User: The target is a glycosyltransferase family 9 protein from Maribacter.

Target sequence: MAGNKFLVIQQKMIGDVLNSTLICEHLKIHFPDATVHYVINEHTLPVVEGNPHIDKIILFKKEYKRSKIKFYKFLKDFKQEEYAAVIDVYCKTESNLISYFAKSKTKISYEKWYSKFIYTDLFRYSNSTDSELGLAVENRLLLLSPLIQNLK

Starting nanobody, numbered sequentially along the chain: QVQLQESGGGLVQPGGSLRLSCAASGRTFDIEDFSWFRQAPGKEREFVAVALGLTILPFYADSVQGRFTVSRDDAKNTVYLQMNSLKPEDTAVYYCAIELSTGDPSSYDYWGQGTQVTVSS

Here is the predicted structure of the unmutated complex.
Amino acid sequence: MAGNKFLVIQQKMIGDVLNSTLICEHLKIHFPDATVHYVINEHTLPVVEGNPHIDKIILFKKEYKRSKIKFYKFLKDFKQEEYAAVIDVYCKTESNLISYFAKSKTKISYEKWYSKFIYTDLFRYSNSTDSELGLAVENRLLLLSPLIQNLK
Amino acid sequence: QVQLQESGGGLVQPGGSLRLSCAASGRTFDIEDFSWFRQAPGKEREFVAVALGLTILPFYADSVQGRFTVSRDDAKNTVYLQMNSLKPEDTAVYYCAIELSTGDPSSYDYWGQGTQVTVSS
Repeated sequence: MAGNKFLVIQQKMIGDVLNSTLICEHLKIHFPDATVHYVINEHTLPVVEGNPHIDKIILFKKEYKRSKIKFYKFLKDFKQEEYAAVIDVYCKTESNLISYFAKSKTKISYEKWYSKFIYTDLFRYSNSTDSELGLAVENRLLLLSPLIQNLK
Repeated sequence: QVQLQESGGGLVQPGGSLRLSCAASGRTFDIEDFSWFRQAPGKEREFVAVALGLTILPFYADSVQGRFTVSRDDAKNTVYLQMNSLKPEDTAVYYCAIELSTGDPSSYDYWGQGTQVTVSS
């Protein structure tokens, strides 16, 4: 691998942003030298500020949705880094584009019919209503499978 | 309230062409993706094509690649599906769908009512 830098992307609401720090934590546990960059929406910053498992917080600003020029400039910044892996927890158009621009040989997300062209590793997201709290954790841990070959 | 309305379906002979439209109302969707799905009787709904909001690159299912073309007109809040070289296997109800940024992965937040396409001699 070209270093130990990881990009994690979660652009949903504060609950999902907080829960997805589980991914950042496991990366630090299993790769003690890891550098973790976390992409979040600007308004969710307070829930992760000071988190010891995140080395750099990258803010997606509301203006990027309204200005294609500003969004494109933001996307180009991801070409300046080389990541050992990109873990796209959000899997929406914005994060699909961030993942596309990011320089990495390993790009992980949830299965979405057009995402085959962006990601190297795809997993099925479960929407079961029987156990949402357990499934939320399981869905996030599933994305670590290509990187962490332990457990079970 | 957001509504999606498909139109342009009908009966066509094998080898023929149809152009489907999906008009969105209730808000503007200039950065969201418009997707086409289809469902034949007794089969699961399957992906057909997507017109992405933030890039001009469309994506197609293998079964329609080279025959179908998706496009969008953001000024009219409308997406189109040009279907050429139609085959009996293309017979289905065609649906338009939009995925919001706040939805779960692999979920679609808005669906149209569908338009029937029948390819038959």

Model: All structures and binding changes discussed here are computed predictions, not measurements.

User: How should a nanobody with Ser35Lys, Phe59Met, Thr102Val and Asp104Tyr rank against the start?

Model: Below it in predicted binding. The mutations span all three binding loops (CDRs), but neither version has a reliable placement on the target, so contacts cannot explain the result. The start remains the working design.

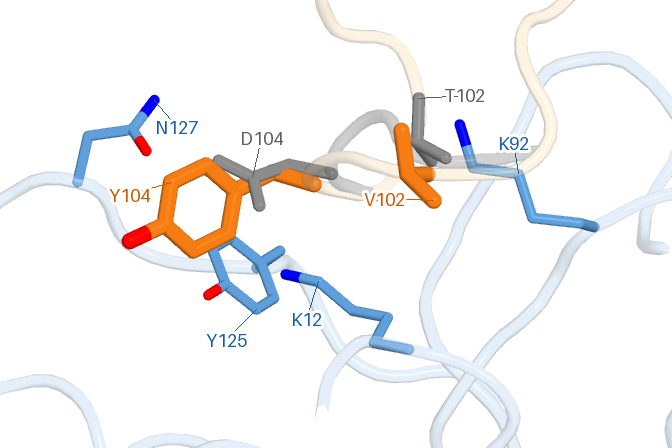
Asp104Tyr and Thr102Val, with old side chains in gray, new ones in orange, and target Lys12, Lys92, Tyr125 and Asn127 in blue. Dashes in these pictures mark polar contacts in a single prediction; the text counts only contacts that most of the models share.

User: Do Gly53Ser, Leu100Met and Ser101Gly improve the fit?

Model: No, predicted binding worsens. CDR2 loses a flexible glycine and CDR3 gains one, but the binding geometry is still too uncertain to interpret. The start stays.

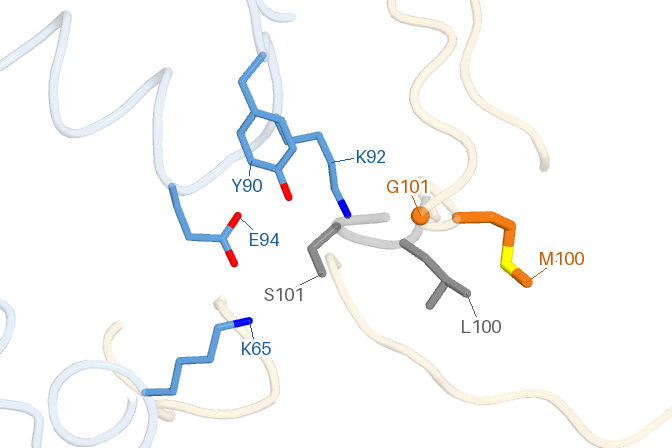
Ser101Gly and Leu100Met with target Lys65, Tyr90, Lys92 and Glu94.

User: Would Gly103Ser and Pro105Asp be a gain or a loss?

Model: A predicted loss. Replacing glycine and proline could alter CDR3's flexibility, though no dependable complex emerges to explain the result. Neither is kept.

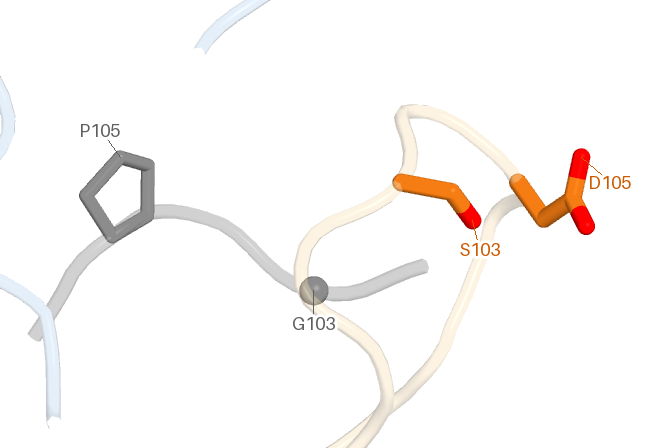
Pro105Asp and Gly103Ser, with the old binder laid onto the new pose.

User: Suppose someone swaps in Asp30Glu, Leu52Val, Thr102Val and Ser107Asn. Is that an upgrade?

Model: No, a computed downgrade. These modest changes across the three loops again leave the interface unresolved, so the start carries on.

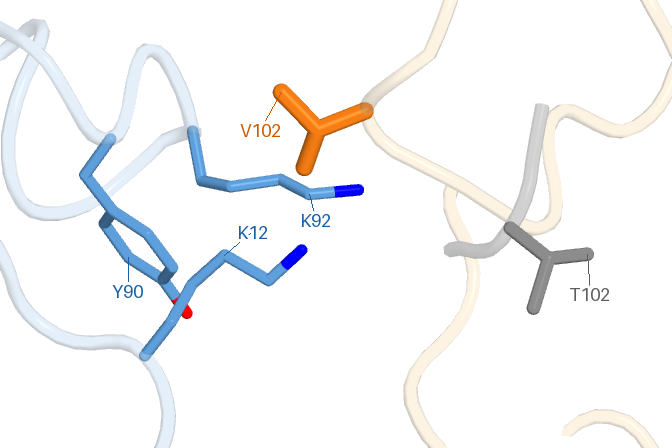
Thr102Val with target Lys12, Tyr90 and Lys92, the old binder overlaid on the new pose.

User: Do Leu52Met and Gly103Ser weaken the interaction?

Model: No, it is predicted to tighten, and a credible pose appears. In CDR2, Met52 rests against target Tyr114, a flexible, sulfur-bearing side chain meeting an aromatic ring. In CDR3, Ser103 hydrogen-bonds to target Lys92 through both backbone and side chain. Gly103Ser also appears in the losing third step, so its value may depend on its partners, and neither mutation earns sole credit. Both enter the working design.

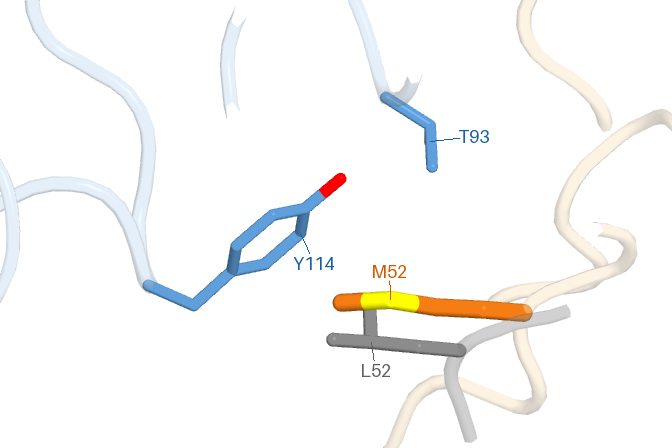
Leu52Met with target Thr93 and Tyr114.

User: With Asp30Glu, Phe59Glu, Leu100Ile and Ser101Gly added, does it bind less or more avidly?

Model: Far less avidly, by prediction, and its placement becomes uncertain again. In the working design, CDR2's Phe59 lies against target Tyr114 and Phe117, while binder Leu100 and Ser101 make backbone hydrogen bonds to target Lys92 and Tyr90, respectively. Putting a carboxylate on that aromatic patch is a plausible cause, though glycine could also loosen CDR3. All four are dropped.

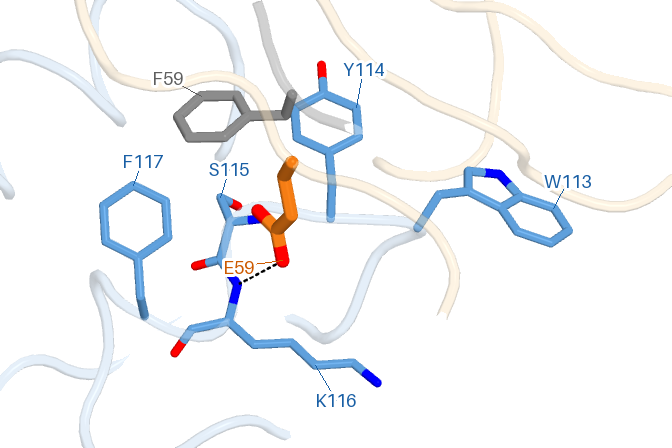
Phe59Glu with target Trp113, Tyr114 and Phe117.

User: Where does a variant with Leu54Tyr, Pro58Lys, Leu100Asp and Ser101Leu rank?

Model: Far above the working design in predicted binding. CDR2's Tyr54 keeps leucine's contacts with target Phe71, Thr93 and Glu94, reaches target Lys65, and adds a hydrogen bond to Glu94. A ring with a polar tip seems suited to this partly greasy, partly charged patch. Binder Ile56 also gains packing against target Phe71 and Leu97, as does binder Asp33 against target Tyr114.

Binder positions 100 and 101 retain their backbone bonds, and position 58 has no lasting contact either way. Tyrosine is the likeliest contributor, but it is not tested alone. All four are carried forward.

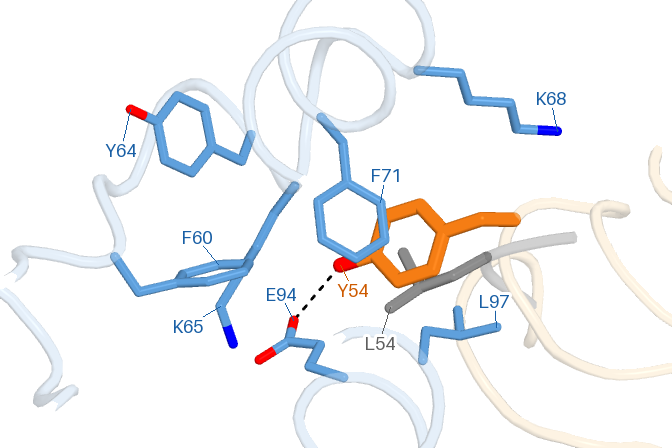
Leu54Tyr with target Lys65, Phe71, Glu94 and Leu97.

User: Do Ile56Leu, Leu101Trp and Asp109Ser improve complementarity?

Model: No, modelled binding worsens sharply. CDR2's Ile56 nestles against target Phe71, Leu97 and Phe101, whereas leucine finds no stable partner. Binder Trp101 meets target Met13 and Tyr90 but loses the backbone bond to Tyr90, and binder Ser109 gives up a faint contact with target Trp113. Binder Asp33 and Met52 also stop packing against target Tyr114. Altered branching at 56 or bulk at 101 may unseat the loops. The working design stands.

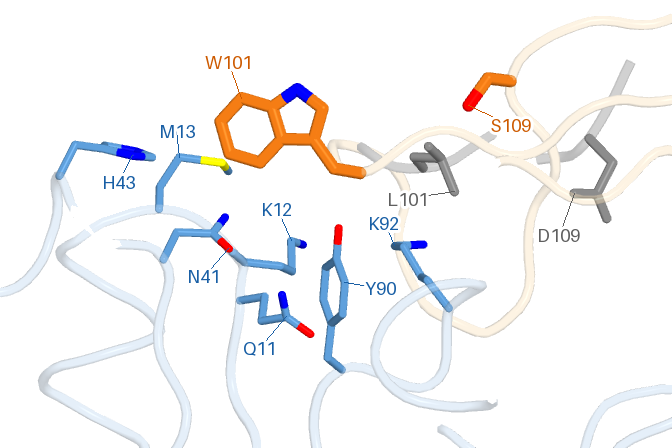
Leu101Trp and Asp109Ser with target Met13, Tyr90 and Lys92.

User: Are Phe34Tyr, Thr55Asn and Ser107Asp a gain or a loss?

Model: A predicted gain, which the contacts do not readily explain. Before and after, CDR1 position 34 makes no persistent contact, CDR2 position 55 only grazes target Lys68, and CDR3 position 107 only brushes target Lys92. Binder Asp104 even loses a salt bridge to target Lys12. The new negative charge near Lys92 might help from a distance. All three join the working design.

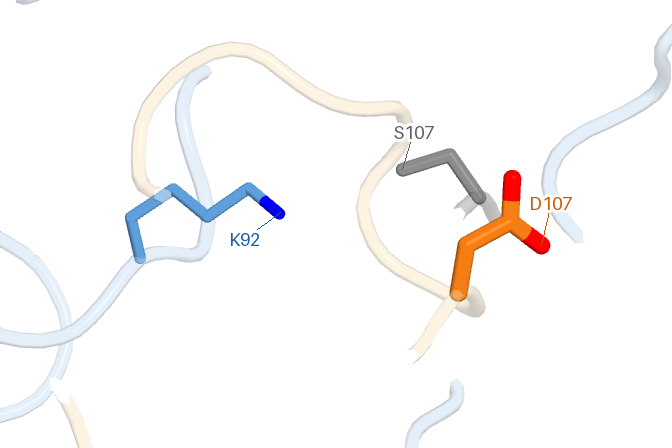
Ser107Asp with target Lys92.

User: Would swapping in Asp33Asn and Asp100Ile be an upgrade?

Model: No, a downgrade is expected. CDR1's Asp33 packs against and hydrogen-bonds to target Thr93 and Tyr114. Asparagine bonds to target Thr93 and Asn96 but leaves Tyr114. Binder Ile100 loses the backbone bond to target Lys92, and despite new packing elsewhere, binder Tyr54 slips off target Lys65 and Thr93. Removing two negative charges may also hurt at this lysine-rich site. Neither is adopted.

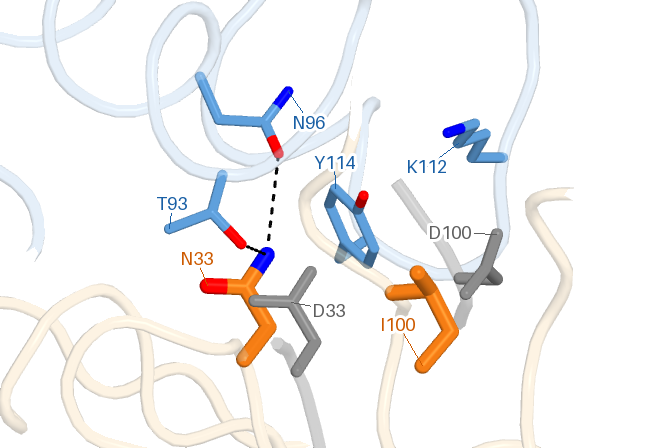
Asp33Asn and Asp100Ile with target Thr93, Asn96, Lys112 and Tyr114.

User: Do Tyr54Ile and Ile56Asn weaken the interaction?

Model: Yes, the prediction is much weaker, and the binder shifts. Its Ile54 retains only target Lys65, losing tyrosine's other contacts, including the hydrogen bond to target Glu94. Binder Asn56 leaves the patch formed by target Phe71, Leu97 and Phe101, probably because a polar amide suits it poorly. Both are discarded.

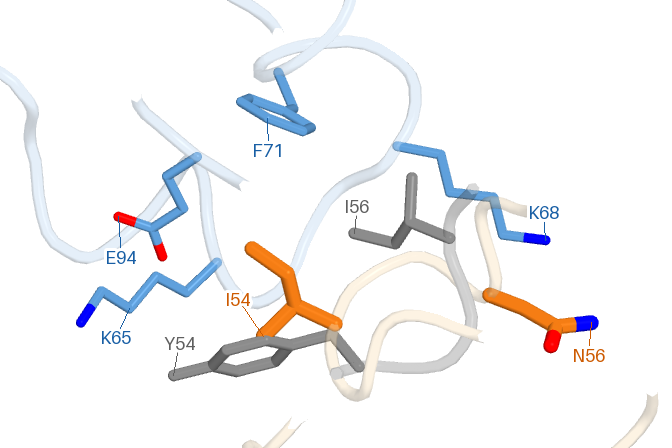
Tyr54Ile and Ile56Asn with target Lys65, Lys68, Phe71 and Glu94, the old binder overlaid on the new pose.

User: Does a variant with Asp33Glu, Gly53Leu and Leu101Phe bind less or more avidly?

Model: Less avidly, as modelled. Binder Glu33 and Phe101 preserve their predecessors' contacts. In CDR2, where glycine hardly meets the target, Leu53 now presses on target Phe71, Leu75, Leu97 and Phe101. However, binder Tyr54 loses its packing with target Lys65, Phe71 and Thr93, and binder Glu32 approaches the like-charged target Glu94. The added bulk may displace a more useful neighbor. The working design is unchanged.

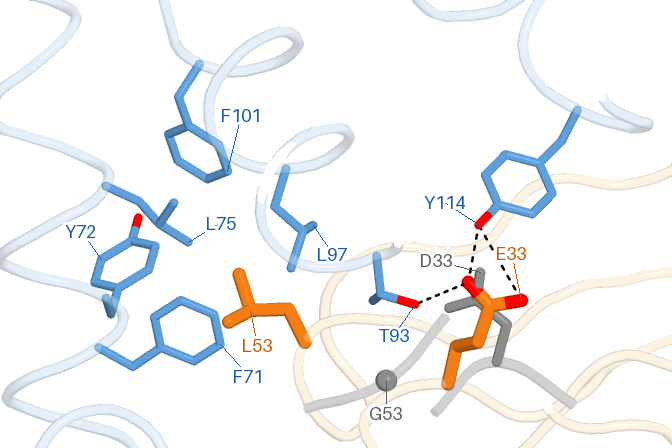
Asp33Glu and Gly53Leu with target Phe71, Leu75, Thr93, Leu97, Phe101 and Tyr114.

User: How does Ile56Val with Leu57Val rank against the working design?

Model: Far below it in computed binding. CDR2's Ile56 covers its hydrophobic patch, while neighboring Leu57 touches target Leu97 and Tyr100. With both shortened, the binder moves: Val56 meets target Arg66, and Val57 meets target Lys65 and Phe71. Binder Asp33 trades its bonds to target Thr93 and Tyr114 for a salt bridge with target Lys65, close to the target's negative Glu94. The valines may be too short to anchor the original pose, and neither is retained.

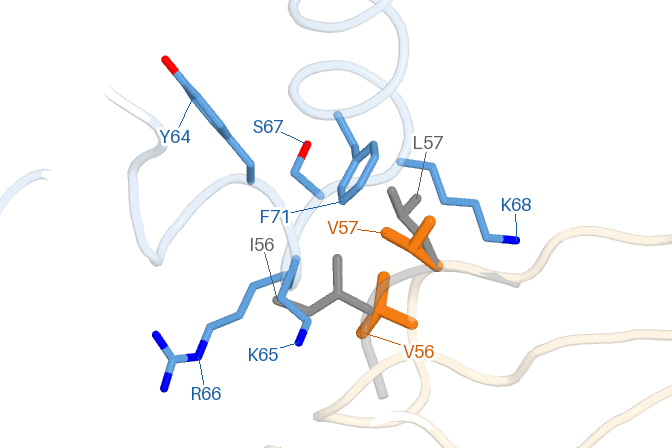
Ile56Val and Leu57Val with target Lys65, Arg66 and Phe71, the old binder overlaid on the new pose.

User: Do Tyr54Phe, Glu99Ser and Asp104Lys make the interface more complementary?

Model: No, predicted binding declines. Lacking the hydroxyl, binder Phe54 loses target Glu94 and lies along target Lys65 through Lys68, still touching Phe71. In CDR3, Ser99 offers a hydrogen bond to target Lys92 in place of salt bridges to target Lys92 and Lys112. Binder Lys104 gains a hydrogen bond to target Asn127, but binder Ser103 loses its backbone bond to Lys92. Poorer charge matching and the missing hydroxyl could both contribute. These mutations are set aside.

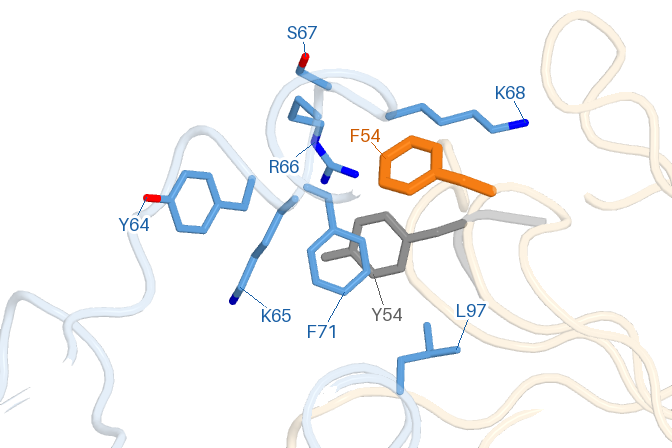
Tyr54Phe with target Lys65, Arg66, Ser67, Lys68 and Phe71.

User: Would Val50Met, Leu101Tyr and Ser106Asp be a gain or a loss?

Model: A large predicted loss. CDR2's Met50 touches target Tyr114 as valine does, but binder Asp33 and Met52 lose their packing there, suggesting crowding. Binder Tyr101 contacts target Glu94 and forfeits the backbone bond to target Tyr90. Size alone seems insufficient to explain that, since phenylalanine at 101 keeps the bond. CDR3's Asp106 also loses serine's light contact with target Glu111 through Trp113. None is kept.

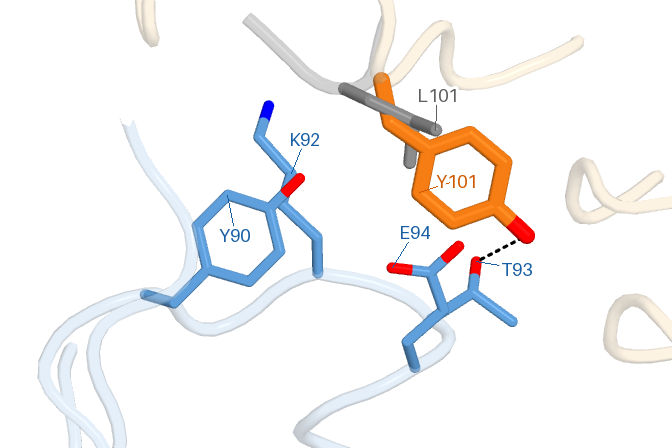
Leu101Tyr with target Tyr90, Lys92, Thr93 and Glu94.

User: Which design is best overall, and what does this target want?

Model: The working design from step nine, carrying Phe34Tyr, Leu52Met, Leu54Tyr, Thr55Asn, Pro58Lys, Leu100Asp, Ser101Leu, Gly103Ser and Ser107Asp. It is predicted to bind far better than the start, with a confidently modelled interface.

Final sequence: QVQLQESGGGLVQPGGSLRLSCAASGRTFDIEDYSWFRQAPGKEREFVAVAMGYNILKFYADSVQGRFTVSRDDAKNTVYLQMNSLKPEDTAVYYCAIEDLTSDPSDYDYWGQGTQVTVSS

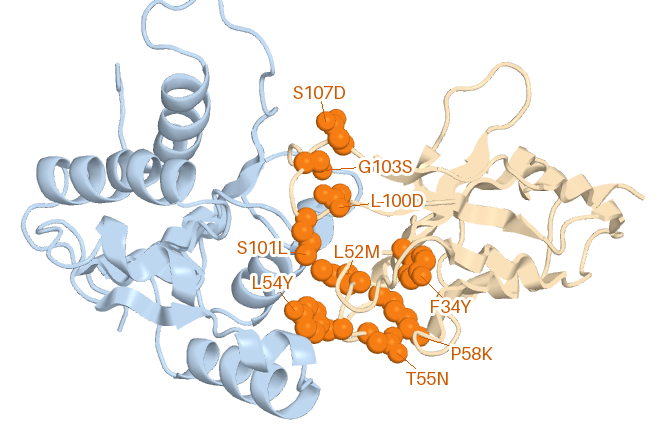
The whole final complex, with the target pale blue, the binder pale orange, and side chains that differ from the start as orange spheres.

The predictions favor a largely hydrophobic CDR2: Ile56 and Leu57 around target Leu97, Val50 and Met52 against target Tyr114, and aromatic Phe59 across target Tyr100, Tyr114, Phe117 and Ile118. They prefer tyrosine at binder position 54, combining packing with a hydrogen bond to target Glu94, beside a small Gly53. In CDR1, Asp33 links target Thr93 and Tyr114.

In CDR3, they favor acidic Glu99 pairing with target Lys92 and Lys112, and a loop shape that preserves backbone bonds from Asp100, Ser103 and Asp104 to target Lys92 and from Leu101 to target Tyr90. Binder Pro105 sits against target Cys91, Tyr110 and Tyr125, while the binder's aromatic Phe37, Phe47 and Tyr108 meet target Trp113.

Because every step combines mutations, individual preferences remain inferences. The predictions argue against shortening or reshaping binder positions 56 and 57, putting polar groups at 56 or 59, removing acidic residues near the target's lysines, and adding bulk at 50, 53 or 101 that costs established contacts.